# Designing a minibinder against a Sphingomonas YceI-like protein

The target is a lipid/polyisoprenoid-binding YceI-like domain-containing protein from Sphingomonas.

Target sequence: MRGTLLVICGLAIVAINGTAQAQAKDFRCRAGAGRSEAVTLGKVAARGRIAGDISVSSMSMHVKYATFGGANFAAADGSWTARLDVIGSARSQRNLLLARLRVLRSGKEQTYSLGDLGIGVTVPFSLTVADGKVTATLGKKTAEADIPVAPSTAKIACSTGEVTFADVELTQ

Starting binder: GKKVEIEIDFYNTEGADIGKLYKDSDDAAEEIVEEVEDDENIRAGVEIEVVYILRDHGFSDDDYKSITLEVVEV

Predicted starting complex, target first:
Amino acid sequence: MRGTLLVICGLAIVAINGTAQAQAKDFRCRAGAGRSEAVTLGKVAARGRIAGDISVSSMSMHVKYATFGGANFAAADGSWTARLDVIGSARSQRNLLLARLRVLRSGKEQTYSLGDLGIGVTVPFSLTVADGKVTATLGKKTAEADIPVAPSTAKIACSTGEVTFADVELTQ
Amino acid sequence: GKKVEIEIDFYNTEGADIGKLYKDSDDAAEEIVEEVEDDENIRAGVEIEVVYILRDHGFSDDDYKSITLEVVEV
């Protein structure tokens, strides 16, 4: 906290207070087996949209953990998480990841298919919370689920492999 | 003990007989329970297996609305 940060009071206040509102424009996400790496994009009060491009260049052969990557909103009170992800394992011997909208509430997990993502294929994605719904798109596929309206935190993340995110933005 | 319950919400009621075709899934669900309970990533991996079992039995992803996974006490 030096004069430089205070010279740009509005920006400094946002930067100092908001280290909670990060935007990753490009993120080459790498994580070890069973571990996660993430970027927090920011918080939204009730409405928000994460959008960008996603690709996966390879899948893990790990005996236990699958390669996964995606974007999520997590309710500030911990009552739900809504996630758009792609997940796959090289053990399936299919050169595809499954794409899903996942909603976790009260220990119950519901998933809705968004089709497949091919290895090395870059596709646009978005995840939107608004009006008591979460809507996920991957390419031309769309899925939707009901969620309670709540403040939430937006992230992009990966586990057990490498997932590339490009041109990612959080808007409200 | 604990069990993994997997519910598939088929659009067509004839698809709802997958439980009969998925009799081995009850055995597989028992084998999976110990791995699923502790780790969200393992839970996601279970869905990979379920989806491919469904596809191998001739169901496309468009034949059902959602898959619900829950670990329950019995």
């Amino acid at each position: 906290m030096r004069g430089t940060l205070l010279v740009i009071c509005g920006l400094a206040i946002v930067a100092i207070n908001g280290t909670a509102q990060a935007q990753a424009k490009d993120f080459r996400c790498r994580a070890g087996a069973g571990r996660s790496e993430a970027v927090t994009l920011g918080k939204v009060a009730a409405r928000g949209r994460i959008a960008g491009d996603i690709s996966v260049s390879s899948m893990s052969m790990h005996v236990k953990y699958a390669t996964f990557g995606g974007a999520n909103f997590a309710a500030a009170d911990g009552s739900w998480t809504a996630r758009l992800d792609v997940i796959g394992s090289a053990r399936s011997q299919r050169n595809l990841l499954l794409a899903r909208l996942r909603v976790l509430r009260s220990g119950k997990e519901q998933t809705y298919s968004l089709g497949d993502l091919g290895i090395g294929v870059t596709v646009p994605f978005s995840l939107t919370v608004a009006d008591g719904k979460v809507t996920a798109t991957l390419g031309k596929k769309t899925a939707e689920a009901d969620i309670p309206v709540a403040p939430s935190t937006a992230k992009i993340a990966c586990s057990t492999g490498e997932v590339t995110f490009a041109d990612v933005e959080l808007t409200q | 003990g604990k069990k993994v319950e997997i519910e598939i919400d088929f659009y067509n009621t004839e698809g709802a007989d997958i439980g009969k075709l998925y009799k081995d899934s009850d055995d597989a669900a028992e084998e999976i329970v110990e791995e699923v309970e502790d780790d969200e990533n393992i839970r996601a991996g279970v869905e990979i297996e379920v989806v491919y079992i469904l596809r191998d039995h001739g169901f496309s992803d468009d034949d059902y609305k959602s898959i619900t996974l829950e670990v329950v006490e019995v």

Every structure and binding outcome here is a computed prediction, with no experimental measurement behind it.

## Trial 1

K65->V with I67->T — predicted call: much worse. Both sit in the binder's second strand, where K65 only grazes target T111 and I67 has no stable partner. The variant cannot be placed reliably on the target. Such sparse contacts don't explain the loss, and the two mutations can't be judged separately here.

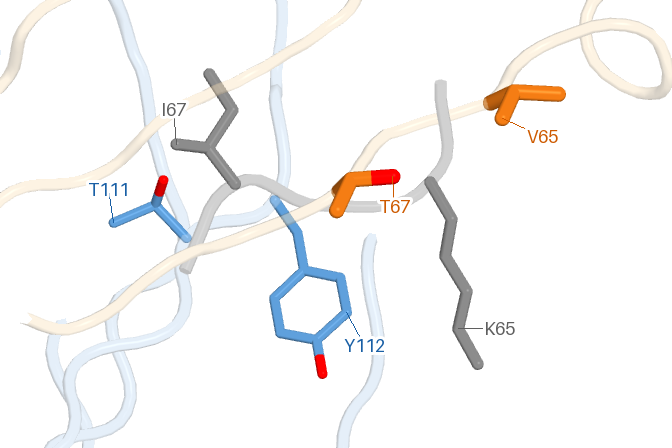
K65->V and I67->T laid onto the earlier pose near target T111 and Y112, with old side chains gray, new ones orange and target residues blue. These views use one predicted model apiece and draw its polar contacts as dashes; some don't hold up in repeat predictions, and the text doesn't count them.

## Trial 2

Per the model, E40->D probably leaves recognition of the target about the same. In the binder's second helix, E40 forms a salt bridge with target R83. Aspartate keeps that bridge and also rests against target F68, so the shorter acid appears to reach well enough. With no clear gain, the working design keeps E40.

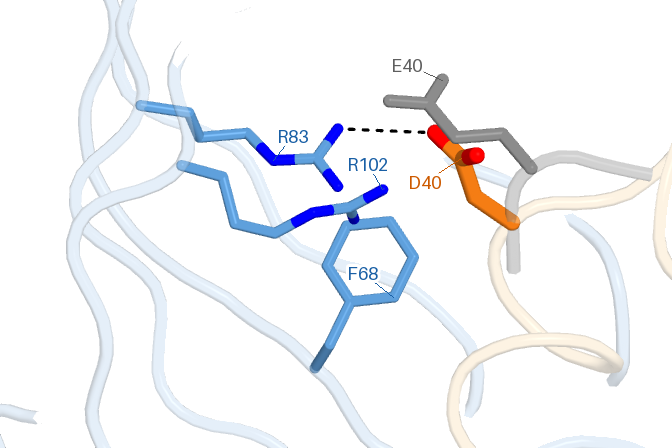
E40->D with target F68, R83 and R102.

## Trial 3

For the I67->H variant, the predicted strength of binding shrinks sharply. Binder I67 has no lasting target contact, yet this mutation alone leaves no dependable binding mode. One possibility is that a polar ring supports the binder's own strand less well than a branched hydrophobic side chain.

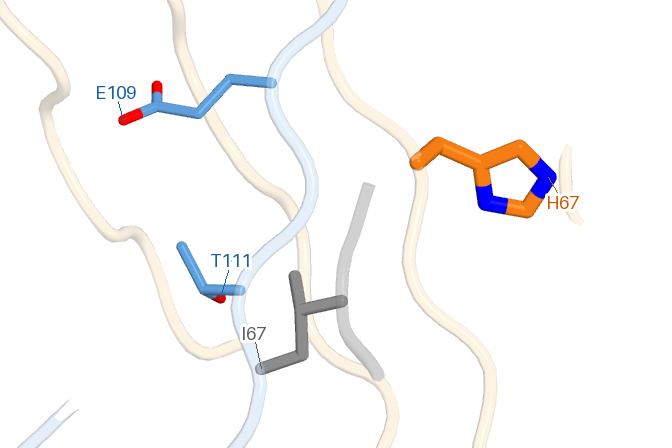
I67->H laid onto the earlier pose near target E109 and T111.

## Trial 4

In the R55->Y variant, modelled recognition is far poorer than in the working design. R55, on the binder's second helix, pairs with target D116. Tyrosine has no positive charge to offer that acid, which may be why the model no longer settles on a complex.

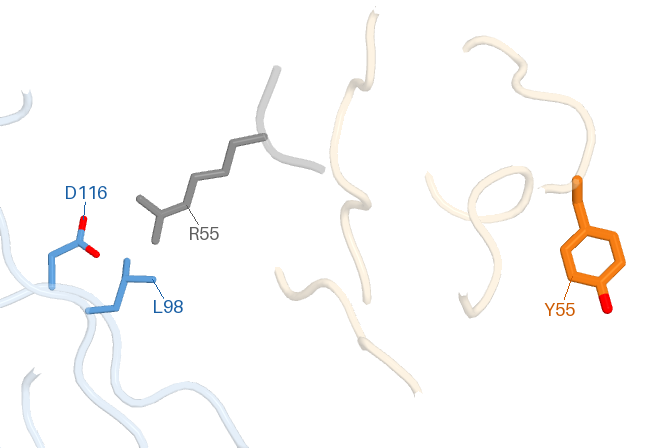
R55->Y laid onto the earlier pose near target L98 and D116.

## Trial 5

K65->I — predicted call: much worse. The binder's lysine merely brushes target T111, but with isoleucine the docking becomes uncertain. Both replacements tried here are branched and hydrophobic, so the position may prefer a long, charged side chain. The contacts themselves give little explanation.

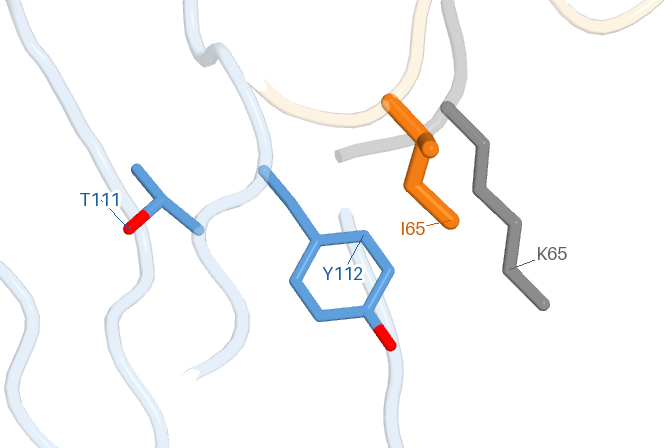
K65->I with target T111 and Y112.

## Trial 6

Per the model, D56->W probably impairs recognition severely. D56, late in the binder's second helix, makes a salt bridge with target R94. Tryptophan removes the charge and adds a large ring system, and either change could account for the lack of a convincing complex.

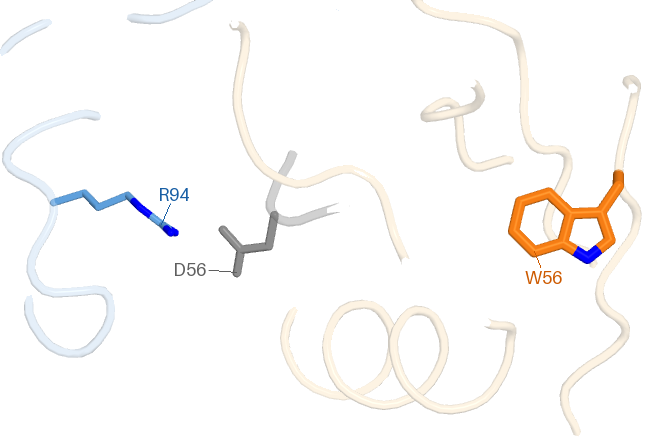
D56->W laid onto the earlier pose near target R94.

## Trial 7

For the Y52->F variant, the predicted strength of binding grows greatly. On the binder's second helix, Y52 lies against target S92, R94 and L98, while phenylalanine meets S92, Q93 and L98. Only a hydroxyl is removed, so a plausible reading is that the patch around target L98 prefers a fully nonpolar ring.

The interface also shifts elsewhere. Binder R43 now touches target E109, binder E47 reaches target I87, and binder D61 gains a salt bridge with target R100. Binder N41 loses its hydrogen bond to target S159, and binder I42 leaves target K64 and Y65. This variant becomes the working design.

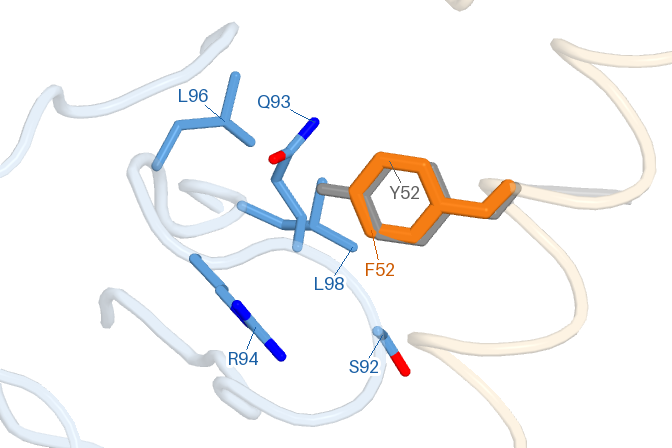
Y52->F with target S92, Q93, R94, L96 and L98.

## Trial 8

In the variant with E47->R and S66->V, modelled recognition is far poorer than in the working design. E47, in the binder's second helix, forms salt bridges with target R100 and R102, hydrogen-bonds to T111 and touches I87. Arginine would bring positive charge to those arginines, although it would remove the like-charge pairing with target E109.

On the binder's second strand, S66 hydrogen-bonds to target Q110 and sits against Y112, and valine has no hydroxyl for such bonding. No reliable complex emerges, and either mutation could be responsible.

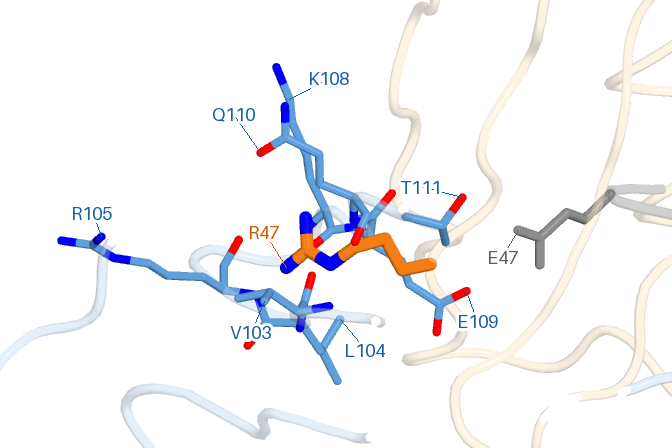
E47->R laid onto the earlier pose near target residues including L104, E109, Q110 and T111.

## Trial 9

Y64->E — predicted call: much worse. This binder loop residue has only marginal contact with target R100. An acid near an arginine sounds attractive, but the model finds no trustworthy placement. The contacts don't show why, though the ring may help shape the loop leading into the second strand.

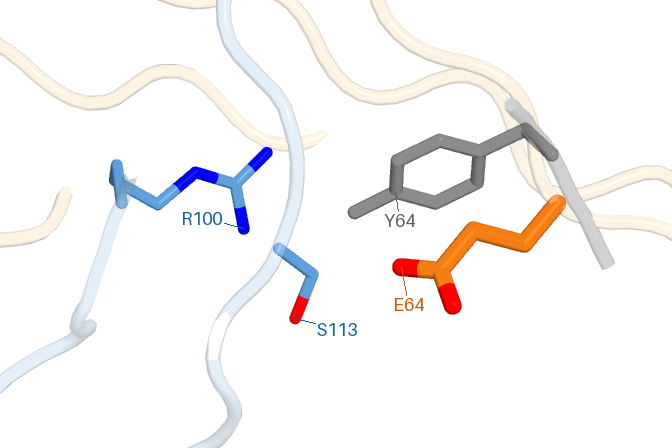
Y64->E laid onto the earlier pose near target R100 and S113.

## Trial 10

Per the model, R55->F probably impairs recognition severely. Binder R55 still bridges to target D116, and phenylalanine, like tyrosine earlier, leaves the complex ill-defined. Together these results suggest that an aromatic ring cannot replace the charge pair, even with target leucines nearby.

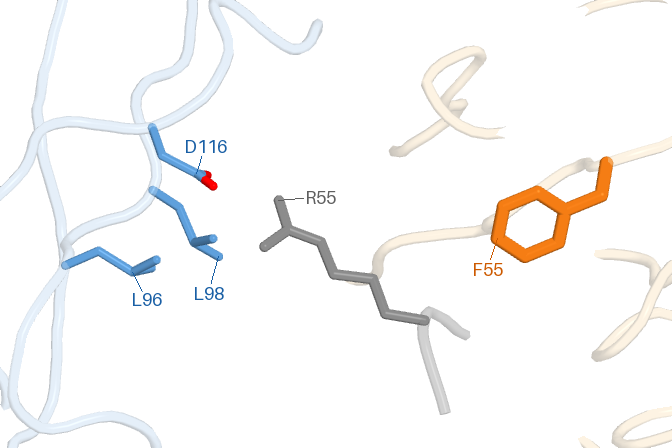
R55->F laid onto the earlier pose near target L96, L98 and D116.

## Trial 11

For the L69->S variant, the predicted strength of binding shrinks sharply. L69, in the binder's second strand, makes a backbone-to-backbone hydrogen bond with target E109. Serine has the same backbone groups, yet no credible binding mode remains. Leucine's side chain may help hold the strand in position for pairing.

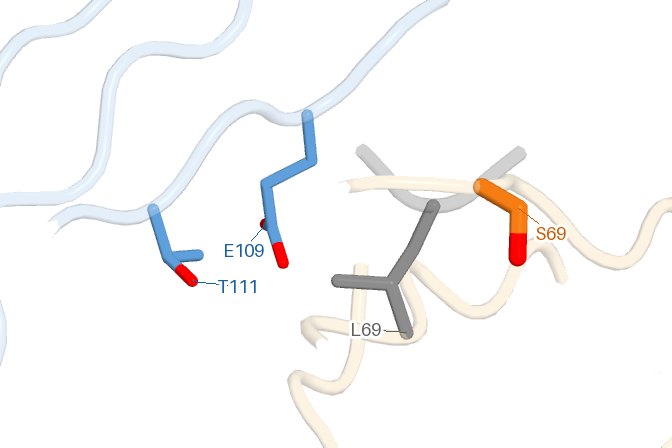
L69->S laid onto the earlier pose near target E109 and T111.

## Trial 12

In the variant with I67->M and E70->W, modelled recognition is far poorer than in the working design. Binder I67 now pairs through its backbone with target T111, and binder E70, further along the strand, lies against target K108. Methionine gives up isoleucine's strand-favoring branch, while tryptophan replaces an acid beside a lysine. Either could explain why the variant finds no firm placement.

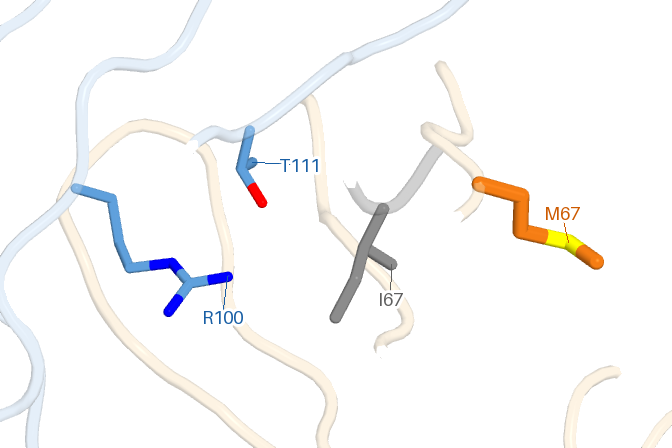
I67->M laid onto the earlier pose near target R100 and T111.

## Trial 13

S25->A with S60->D — predicted call: better. Position 25 is in the binder's first helix and position 60 is in the loop after its second. Neither holds a target contact before or after. Elsewhere, binder F52 trades target Q93 for R94, and binder N41 loses a hydrogen bond to the backbone of target A66.

These shifts don't clearly explain the gain. Alanine may steady the helix, or aspartate the loop, but neither is tested alone. Both mutations join the working design.

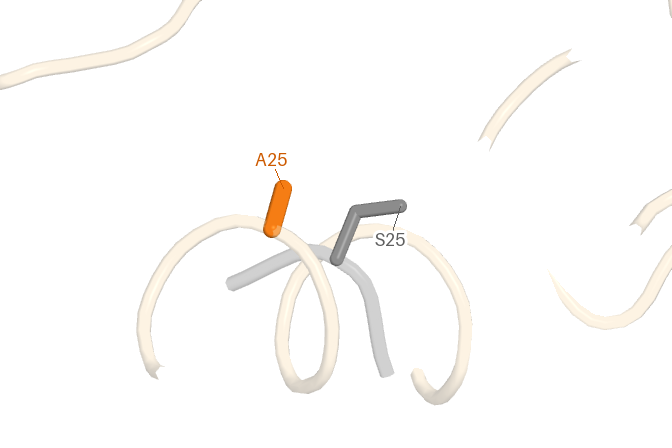
S25->A with the old binder laid onto the new pose and no target residue close enough to draw.

## Trial 14

Per the model, D56->R with E70->Y probably impairs recognition severely. Binder D56 is now only in fleeting contact with target R94, and binder E70 still rests against target K108. The mutations put a positive charge near the arginine and remove a negative one beside the lysine. Poorer charge matching may be why no dependable complex appears, though each mutation's share is unknown.

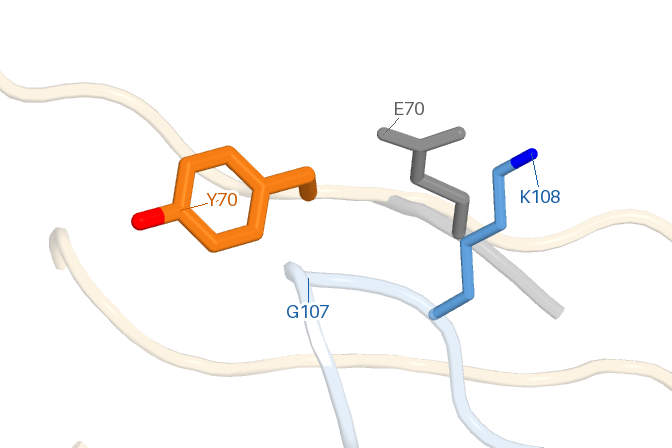
E70->Y laid onto the earlier pose near target G107 and K108.

## Trial 15

For the variant with E40->F and L69->Y, the predicted strength of binding shrinks sharply. Binder E40 touches target F68 and bridges to R83. Phenylalanine cannot keep that bridge, as aspartate did. Tyrosine adds bulk where binder L69 pairs its backbone with target E109. The docking becomes unreliable, possibly through either change.

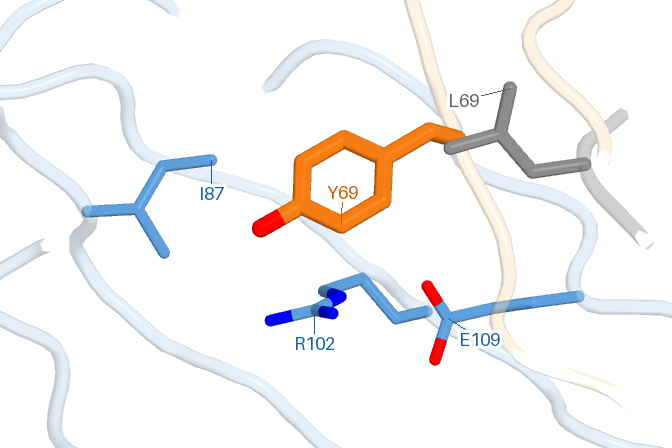
L69->Y laid onto the earlier pose near target I87, R102 and E109.

## Trial 16

In the variant with N41->H and E47->D, modelled recognition is far poorer than in the working design. Both are on the binder's second helix, where N41 leans on target Y65 and E47 engages target R100, R102 and T111. Aspartate keeps the charge but may be too short for that network, and histidine may fit poorly against the tyrosine. The complex is left unresolved, and the two effects cannot be separated.

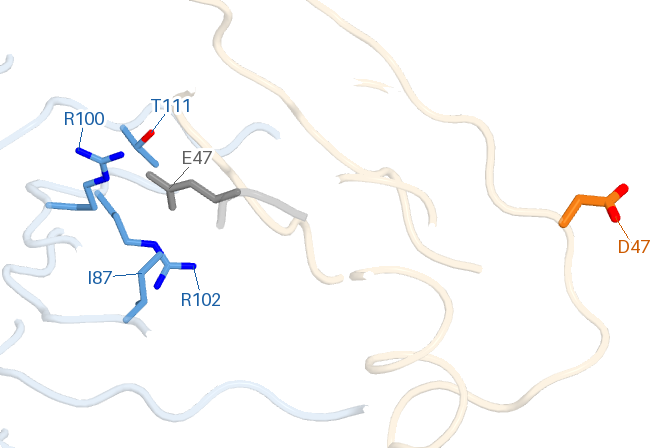
E47->D laid onto the earlier pose near target I87, R100, R102 and T111.

## Trial 17

A44->N — predicted call: much worse. A44, on the binder's second helix, sits against target F68. With asparagine, the model cannot place the binder with any certainty. A larger, polar side chain probably suits this close contact with an aromatic ring less well than a methyl group.

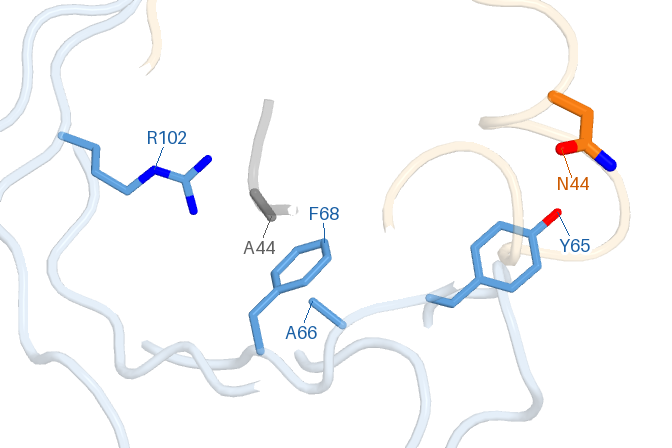
A44->N laid onto the earlier pose near target Y65, A66, F68 and R102.

## The resulting design

The best design comes from trial 13 and carries S25->A, Y52->F and S60->D. It is predicted to bind far better than the starting binder, with a confidently modelled interface.

Final binder: GKKVEIEIDFYNTEGADIGKLYKDADDAAEEIVEEVEDDENIRAGVEIEVVFILRDHGFDDDDYKSITLEVVEV

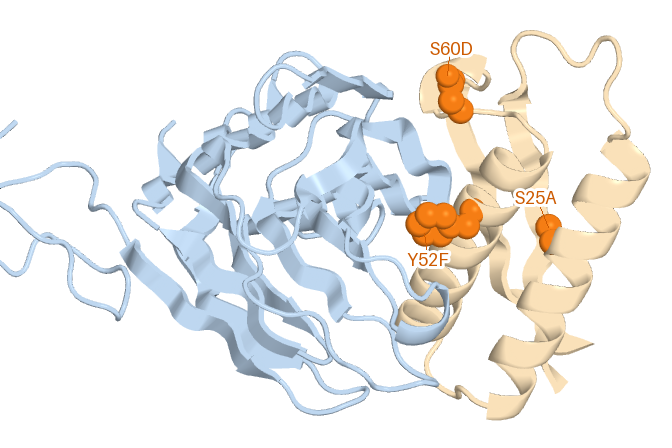
The whole final complex, with the target pale blue, the binder pale orange and side chains that differ from the start as orange spheres.

## What this target wants from a binder

The predictions favor a helix with a nonpolar face. Binder F52 meets target S92, R94, L96 and L98, and phenylalanine in place of tyrosine is the clearest single gain. Binder I48 and V51 also cover target L98, while small A44 fits against target F68.

Around that face, they favor matched charges: an acid at binder position 40 for target R83, glutamate at 47 for target R100 and R102, and arginine at 55 for target D116. Binder R43 and D61 add bridges to target E109 and R100. The evidence for E47 comes only from paired mutations.

They also favor a strand running alongside target K108 to Y112, with binder I67 and L69 pairing through their backbones and S66 bonding to target Q110. Binder Y64 and K65 are worth keeping despite their modest contacts, as are A25 and D60 together.

The changes the predictions disfavor are aromatic rings at binder positions 55 and 56, a larger polar residue at 44, branched hydrophobics at 65, and polar replacements for I67 or L69.